Scientist: I have a nanobody against dihydroneopterin aldolase from Nitrosomonas, an enzyme of folate synthesis. Residues are numbered sequentially along each chain.

Target: MDIIFLEAFRIKTLIGIYPWEKKIPQTIELNLEIGLPSKHDYLTDQIEDTLDYAQIVERIRAMLAEQHFSLLETLTENIAQMILTEFQSPWVKVNAAKLDVLDGVRKLGITIERGKRGQPHFS

Starting nanobody: QVQLQESGGGLVQAGGSLRLSCAASGSIISSSNNGWYRQAPGKEREFVAAITYEDYINYADSVKGRFTISRDNAKNTVYLQMNSLKPEDTAVYYCAVRDLDGDSSLYWGQGTQVTVSS

The two are predicted to dock like this:
């Protein structure tokens, strides 16, 4: 399975359970791996032959502007399900982290994996 | 090869209801991500609703509370119940099935016209 990736996608959002976290936006960093179907013809050089990752970025921005999450687990689940449903991806891996929120801890985050990743056929 | 057949489109007055059906030729609905998309003239195809093989359901904001997606695994069919229809819902509606087994093939129906008159 071929993978499109988005690395170090930073966005400000309200995230967390503490009262101050509900009032002050924090920067989170997203790292996404998004599966493409195995039968893909890149030789046509057509945008419809791949996922529109610019639209995925804009949809994530819209989601996090409209909805505030308490848990990184819920934030990552919503991103994963949006990619699997709205963009019909067969598989996605989402990492989301808060940056520099604890003394001595550079990143605090979660990684989730959803859908089915195709396996090579061995014969 | 999976084939998808949509039905249930037509002409309806604003505020009315329609139920779309998407029947698959193989027993794949229970192991697939299933969705509905629509395309109005001169516009890009847009997401409407989906149900994953794990039963996660997602709707476009424009249809939340009015549309309901469901599936019947025994009948190998996906449904879209459309209530409180508006003229802006007028489009060709397409069923899509992402088969998550094997090569992750994406199947599309040929589309069914929905026209909502004012």
């Amino acid at each position: 399975m071929d993978i499109i990736f988005l690395e170090a996608f930073r966005i400000k959002t309200l995230i967390g359970i503490y009262p101050w976290e509900k009032k002050i936006p924090q920067t989170i960093e997203l790292n996404l791996e998004i599966g493409l179907p195995s039968k893909h013809d890149y030789l046509t050089d057509q945008i419809e032959d791949t996922l529109d990752y610019a639209q995925i970025v804009e949809r994530i921005r819209a989601m996090l502007a409209e909805q505030h999450f308490s848990l990184l687990e819920t934030l990552t689940e919503n991103i994963a399900q949006m990619i699997l449903t709205e963009f019909q991806s067969p598989w996605v891996k989402v990492n989301a982290a808060k940056l520099d929120v604890l003394d001595g801890v550079r990143k605090l985050g979660i990684t989730i994996e959803r859908g089915k990743r195709g396996q090579p056929h061995f014969s | 090869q999976v084939q998808l057949q949509e039905s249930g489109g037509g002409l309806v007055q604003a505020g009315g209801s329609l139920r779309l059906s998407c029947a698959a030729s193989g027993s794949i609905i229970s192991s697939s991500n299933n969705g509905w998309y629509r395309q109005a003239p001169g516009k890009e195809r847009e997401f409407v609703a989906a149900i994953t093989y794990e039963d996660y359901i997602n709707y476009a904001d424009s249809v939340k509370g009015r549309f309901t997606i469901s599936r019947d695994n025994a009948k190998n069919t996906v449904y879209l119940q459309m209530n409180s229809l508006k003229p802006e819902d007028t489009a060709v509606y397409y069923c899509a099935v992402r088969d998550l087994d094997g090569d992750s093939s994406l199947y599309w129906g040929q589309g069914t016209q929905v026209t909502v008159s004012s």

How does the starting design sit?

Colleague: In the model, three parts of the nanobody share the work. From the framework, Y37 hydrogen-bonds to the target's Q88 and to the backbone of T85, while F47 rests on T85 and E86. In CDR2, A50 and N58 meet T85, Y56 lies against Q81, and Y53 covers G115 and K116. CDR3 reaches a patch around P37, K39, P90 and K116: R98 and L100 lie over the prolines and K116, S104 touches P90, and L106 touches Q88. D101 and D103 form salt bridges with K116 and K39. One awkward spot is D61, close to the target's E66, which is also negative.

Scientist: How far can I trust that picture?

Colleague: Both the structures and the binding outcomes are computed, not measured, and may be mistaken. This starting design is the first reference; a variant replaces it only if it ranks better.

Scientist: Step one pairs two substitutions: G to S at position 35, in CDR1, and L to S at position 100, in CDR3. What happens?

Colleague: Computed binding goes down sharply, so the reference stays. G35 had no steady contact with the target, whereas L100 lay against P90 and K116. With both changed, the model finds no placement it can trust, so there are no new contacts to read. Serine is smaller and more polar than leucine, which probably suits P90 poorly, but this pair can't tell us which substitution does the harm.

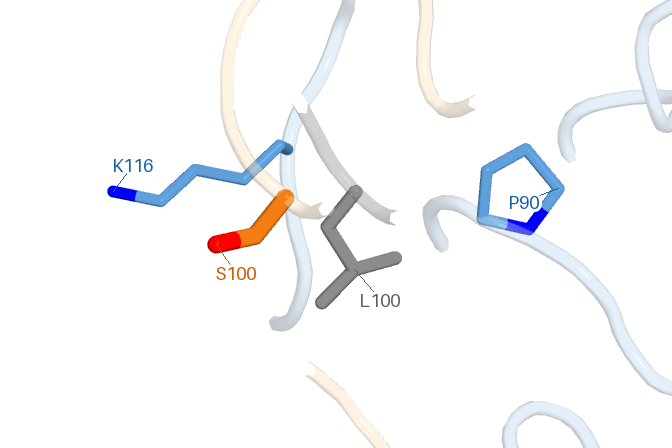
L to S at position 100, near the target's P90 and K116; the old side chain is gray, the new one orange and the target's residues blue. Here and below, any dashes link polar atoms that lie close in one sampled model; the description keeps to bonds found in a majority of the models.

Scientist: Now S to F at position 104, further along CDR3.

Colleague: This one ranks better and becomes the new reference. S104 touched only P90. F104 spreads over M1, P90, K116 and G118 of the target. The likely reason is size: a large aromatic ring can cover far more of this surface than a serine can.

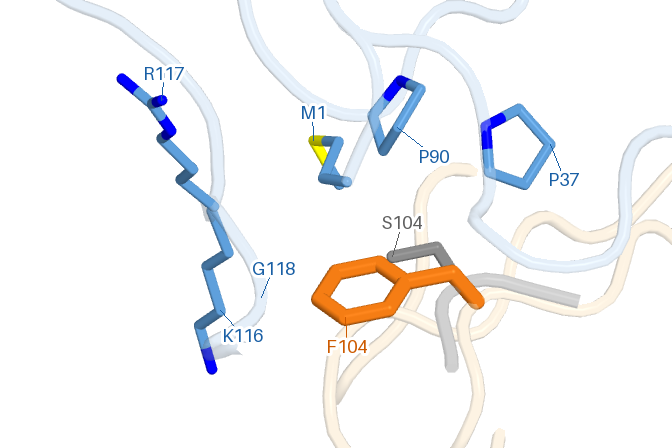
S to F at position 104, with the target's M1, P90, K116 and G118 among the residues drawn.

Scientist: Back to position 100, with L to F this time.

Colleague: It is expected to be a much weaker binder, and F104 remains in the reference without it. L100 lies on P90 and K116, and once it is phenylalanine the model no longer settles on a credible pose. Phenylalanine is as greasy as leucine but bulkier, so size may be the problem here.

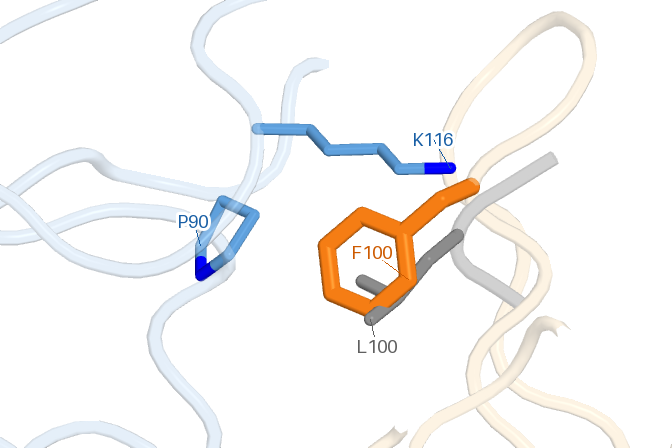
L to F at position 100, beside the target's P90 and K116.

Scientist: Step four changes two loops at once: Y to S at position 53 in CDR2, and L to T at position 106 in CDR3.

Colleague: The pair ranks far worse, and the reference is kept. Y53 covered G115 and K116, and L106 sat against Q88. Afterwards the predicted complex is too uncertain to show what replaces those contacts. Both new side chains are smaller, so lost coverage is a fair guess, though the two effects can't be separated.

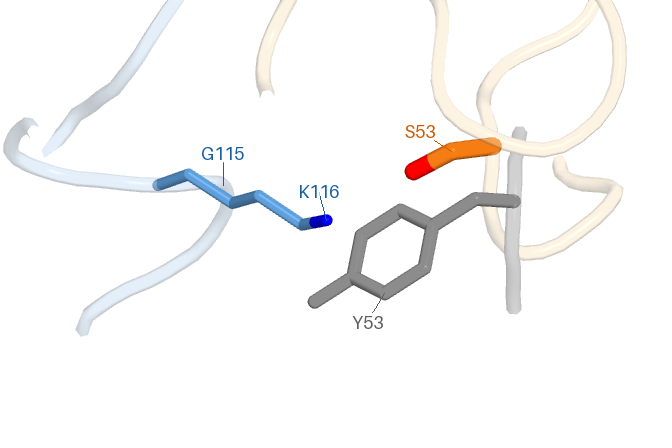
Y to S at position 53, near the target's G115 and K116.

Scientist: What about N to R at position 58, in CDR2?

Colleague: Computed binding hardly moves, so the reference doesn't change. N58 hydrogen-bonded to T85 and lay against it. R58 still touches T85, adds Q81 and M82, and forms a salt bridge with E86. But it also comes near the target's R59, another positive charge, and D103 loses its salt bridge with K39. Those gains and losses may roughly cancel.

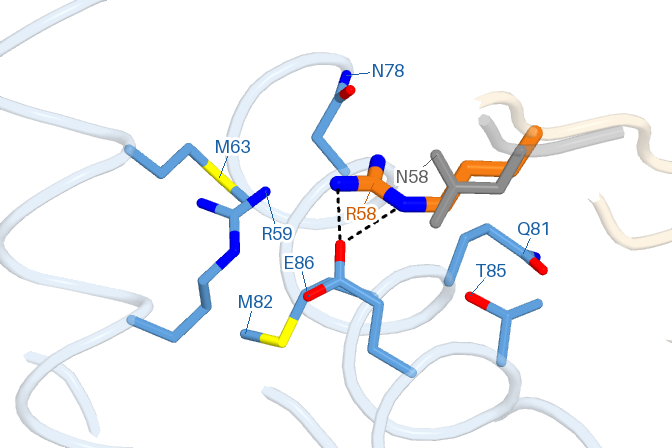
N to R at position 58, with the target's R59, Q81, M82, T85 and E86 among the residues drawn.

Scientist: Position 104 again, F to H.

Colleague: There is no real difference in rank, and F104 stays in the reference. The phenylalanine covered M1, P90, K116 and G118. The histidine gives up M1 but touches P37, P90, R117 and G118, and hydrogen-bonds to S38 and to the backbones of S38, K116 and G118. Histidine is aromatic too, but polar, so hydrogen bonds probably make up for some lost greasy contact.

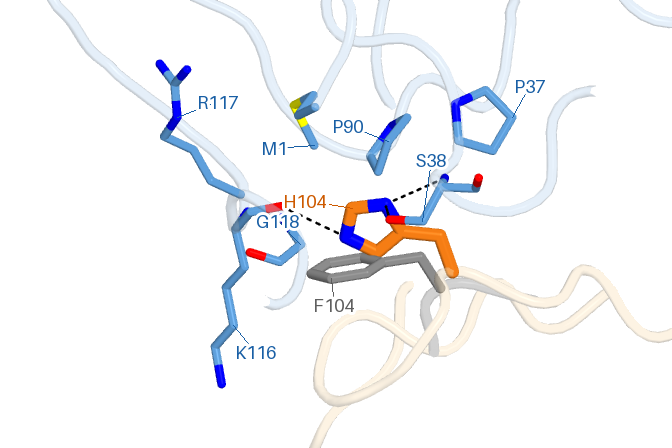
F to H at position 104, with the target's P37, S38, P90, K116, R117 and G118 among the residues drawn.

Scientist: And R to Y at position 98, near the start of CDR3?

Colleague: Predicted binding falls a long way, and the reference holds. R98 lay over P37 and P90, and its side chain hydrogen-bonded to the backbone of Q88. With tyrosine there, the model offers no dependable pose. The rigid ring may fit this spot badly where a flexible arginine can adapt.

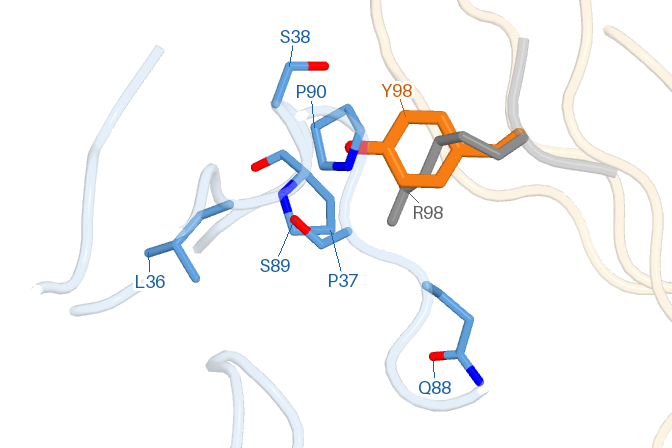
R to Y at position 98, with the target's P37, Q88 and P90 among the residues drawn.

Scientist: Step eight is S to G at position 105, in the same loop.

Colleague: It ranks about level with the reference, which is retained. S105 only grazed the target's K39, and G105 makes no lasting contact at all. The serine side chain was probably contributing little.

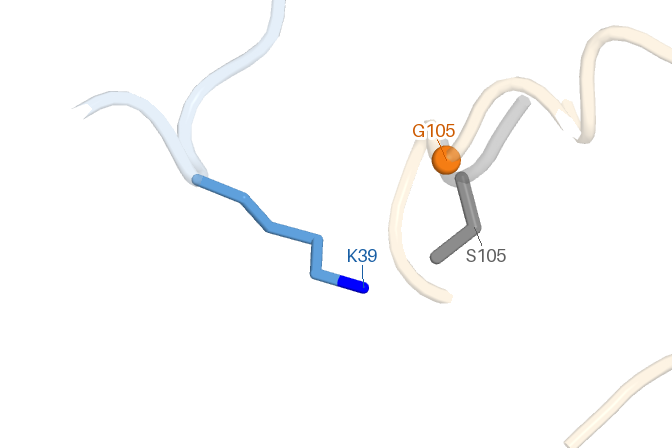
S to G at position 105, near the target's K39.

Scientist: Then E to D at position 54, in CDR2.

Colleague: Computed binding goes up, and D54 joins F104 in the reference. The contacts don't explain it. Neither E54 nor D54 holds on to the target, both are negative, and the new model even loses the salt bridges from D101 to K116 and from D103 to K39.

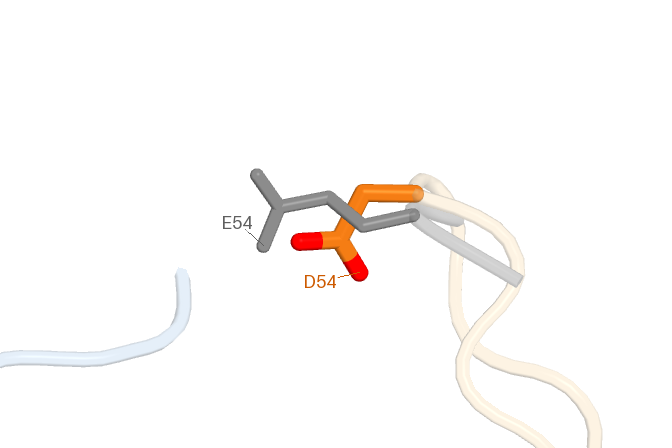
E to D at position 54, with no target residue close enough to be drawn.

Scientist: Another pair: Y to W at position 53 and L to K at position 106.

Colleague: Together they rank worse, so neither is carried forward. Y53 touched G115 and K116, while W53 keeps only K116. K106 stays against Q88 as L106 did, and adds a hydrogen bond to it. Elsewhere, Y37 loses its hydrogen bond to Q88 and R98 loses P90. The bulkier tryptophan may disturb the fit, but the lysine could equally be to blame.

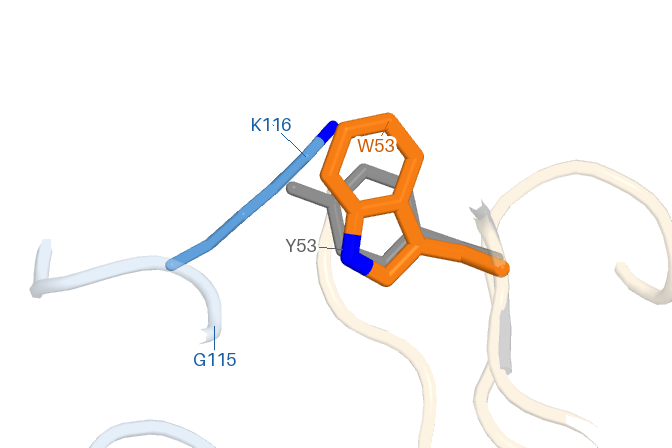
Y to W at position 53, near the target's G115 and K116.

Scientist: Step eleven goes to CDR1, with S to G at position 32 and N to D at position 34.

Colleague: This pair is expected to be a stronger binder, and both substitutions enter the reference. None of the four side chains involved, old or new, has a steady contact with the target. The one visible gain is at a distance, where the side chain of Y53 now hydrogen-bonds to the backbone of G115. That may help, but the contacts don't show how CDR1 would cause it, or which substitution matters.

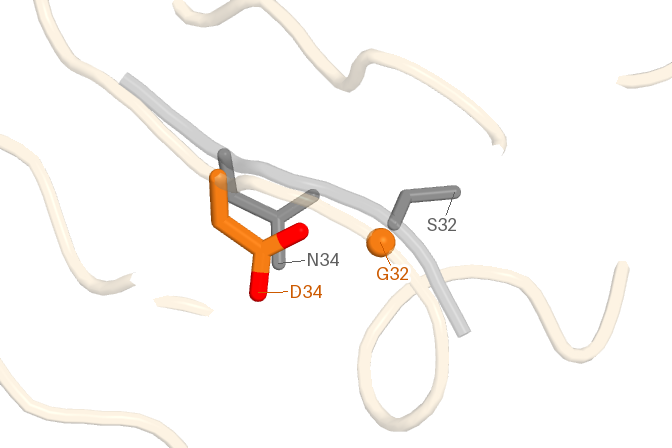
S to G at position 32 and N to D at position 34, with no target residue close enough to be drawn.

Scientist: What do D to Q at position 54 and F to S at position 104 do together?

Colleague: Computed binding goes down, and the reference keeps D54 and F104. Q54 just brushes R114, where D54 touched nothing. F104 covered M1, P90, K116, R117 and G118, but S104 is left with P90 alone. Losing that large ring is a plausible cause, although the change at position 54 may contribute.

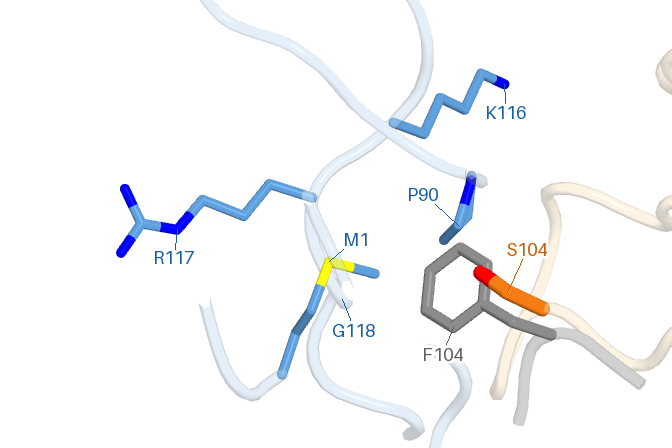
F to S at position 104, near the target's M1, P90, K116, R117 and G118.

Scientist: Position 98 once more, now R to T.

Colleague: Its rank is about the same, so R98 stays. T98 is shorter and gives up P37, but it still touches P90 and its side chain still hydrogen-bonds to the backbone of Q88, as well as to the Q88 side chain. Around it, the backbone of N33 gains a hydrogen bond to Q88, while Y53 loses its bond to G115. A small polar side chain can apparently stand in for arginine here.

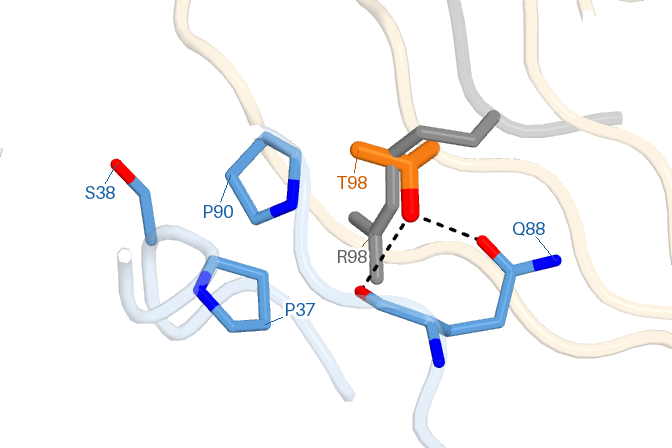
R to T at position 98, near the target's P37, S38, Q88 and P90.

Scientist: And D to E at position 103, in CDR3?

Colleague: Little changes in the ranking, and the reference stands. D103 only skimmed S38 in this reference, and E103 has no steady contact. The charge is the same and there was little contact to lose, so a flat result makes sense.

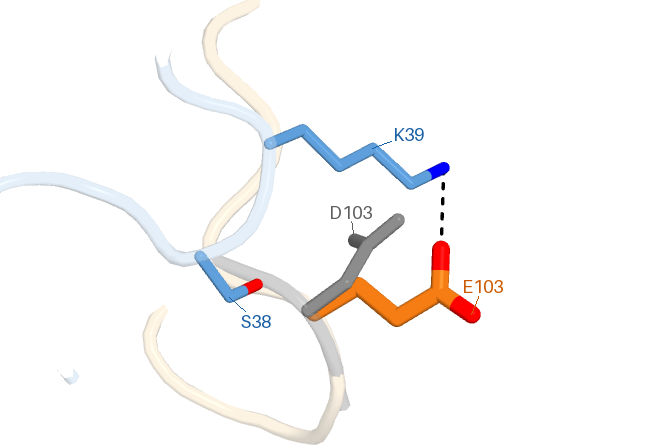
D to E at position 103, near the target's S38 and K39.

Scientist: Step fifteen is N to L at position 33, in CDR1.

Colleague: It ranks far worse and is not adopted. N33 made only faint contact with L84 and S89, whereas L33 rests firmly on L84. That extra greasy contact should look favorable, so the contacts don't explain the drop. Perhaps a polar residue is needed at this position for some other reason.

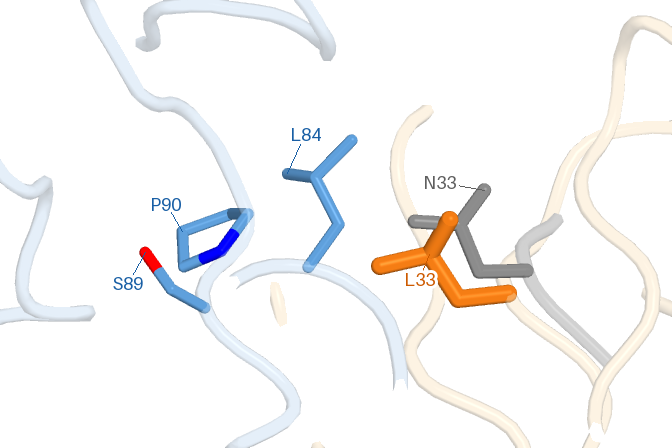
N to L at position 33, near the target's L84, S89 and P90.

Scientist: So where does the reference end up?

Colleague: The best design carries G32, D34, D54 and F104, and it ranks far better than the starting nanobody.

Best design: QVQLQESGGGLVQAGGSLRLSCAASGSIISSGNDGWYRQAPGKEREFVAAITYDDYINYADSVKGRFTISRDNAKNTVYLQMNSLKPEDTAVYYCAVRDLDGDFSLYWGQGTQVTVSS

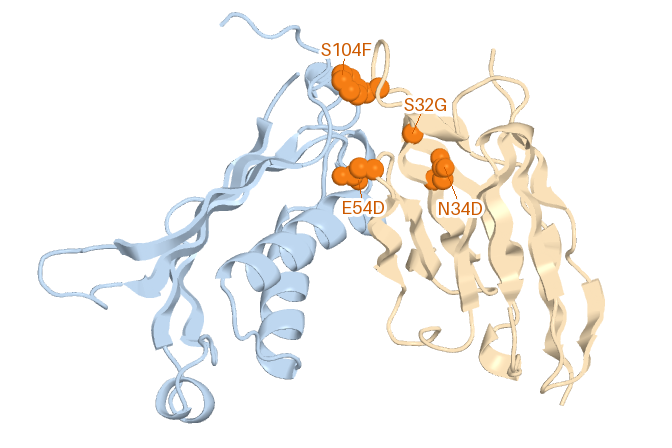
The whole complex, with the target pale blue, the nanobody pale orange, and the side chains that differ from the start shown as orange spheres.

Scientist: What does this target seem to want from a binder?

Colleague: The predictions favor a broad aromatic at position 104, over M1, P90, K116 and G118. Phenylalanine beats serine when changed alone, and histidine does about as well. At position 100, they favor keeping leucine against P90 and K116: phenylalanine fails alone, and serine fails alongside another change. Position 98 wants a side chain that can hydrogen-bond to the backbone of Q88; arginine and threonine both serve, while tyrosine is best avoided.

Keeping Y53 over G115 and K116, and L106 against Q88, looks prudent, but they were only ever changed together, so the evidence is shared. Position 58 accepts asparagine or arginine beside T85, and positions 103 and 105 tolerate small changes. Leucine at position 33 is one to avoid, even though it gains contact.

D54 helps without touching the target, as does the pair G32 and D34, so contacts alone are an incomplete guide. Y37, F47, A50 and Y56 also line the modelled interface, but none was varied, so their importance is still an assumption.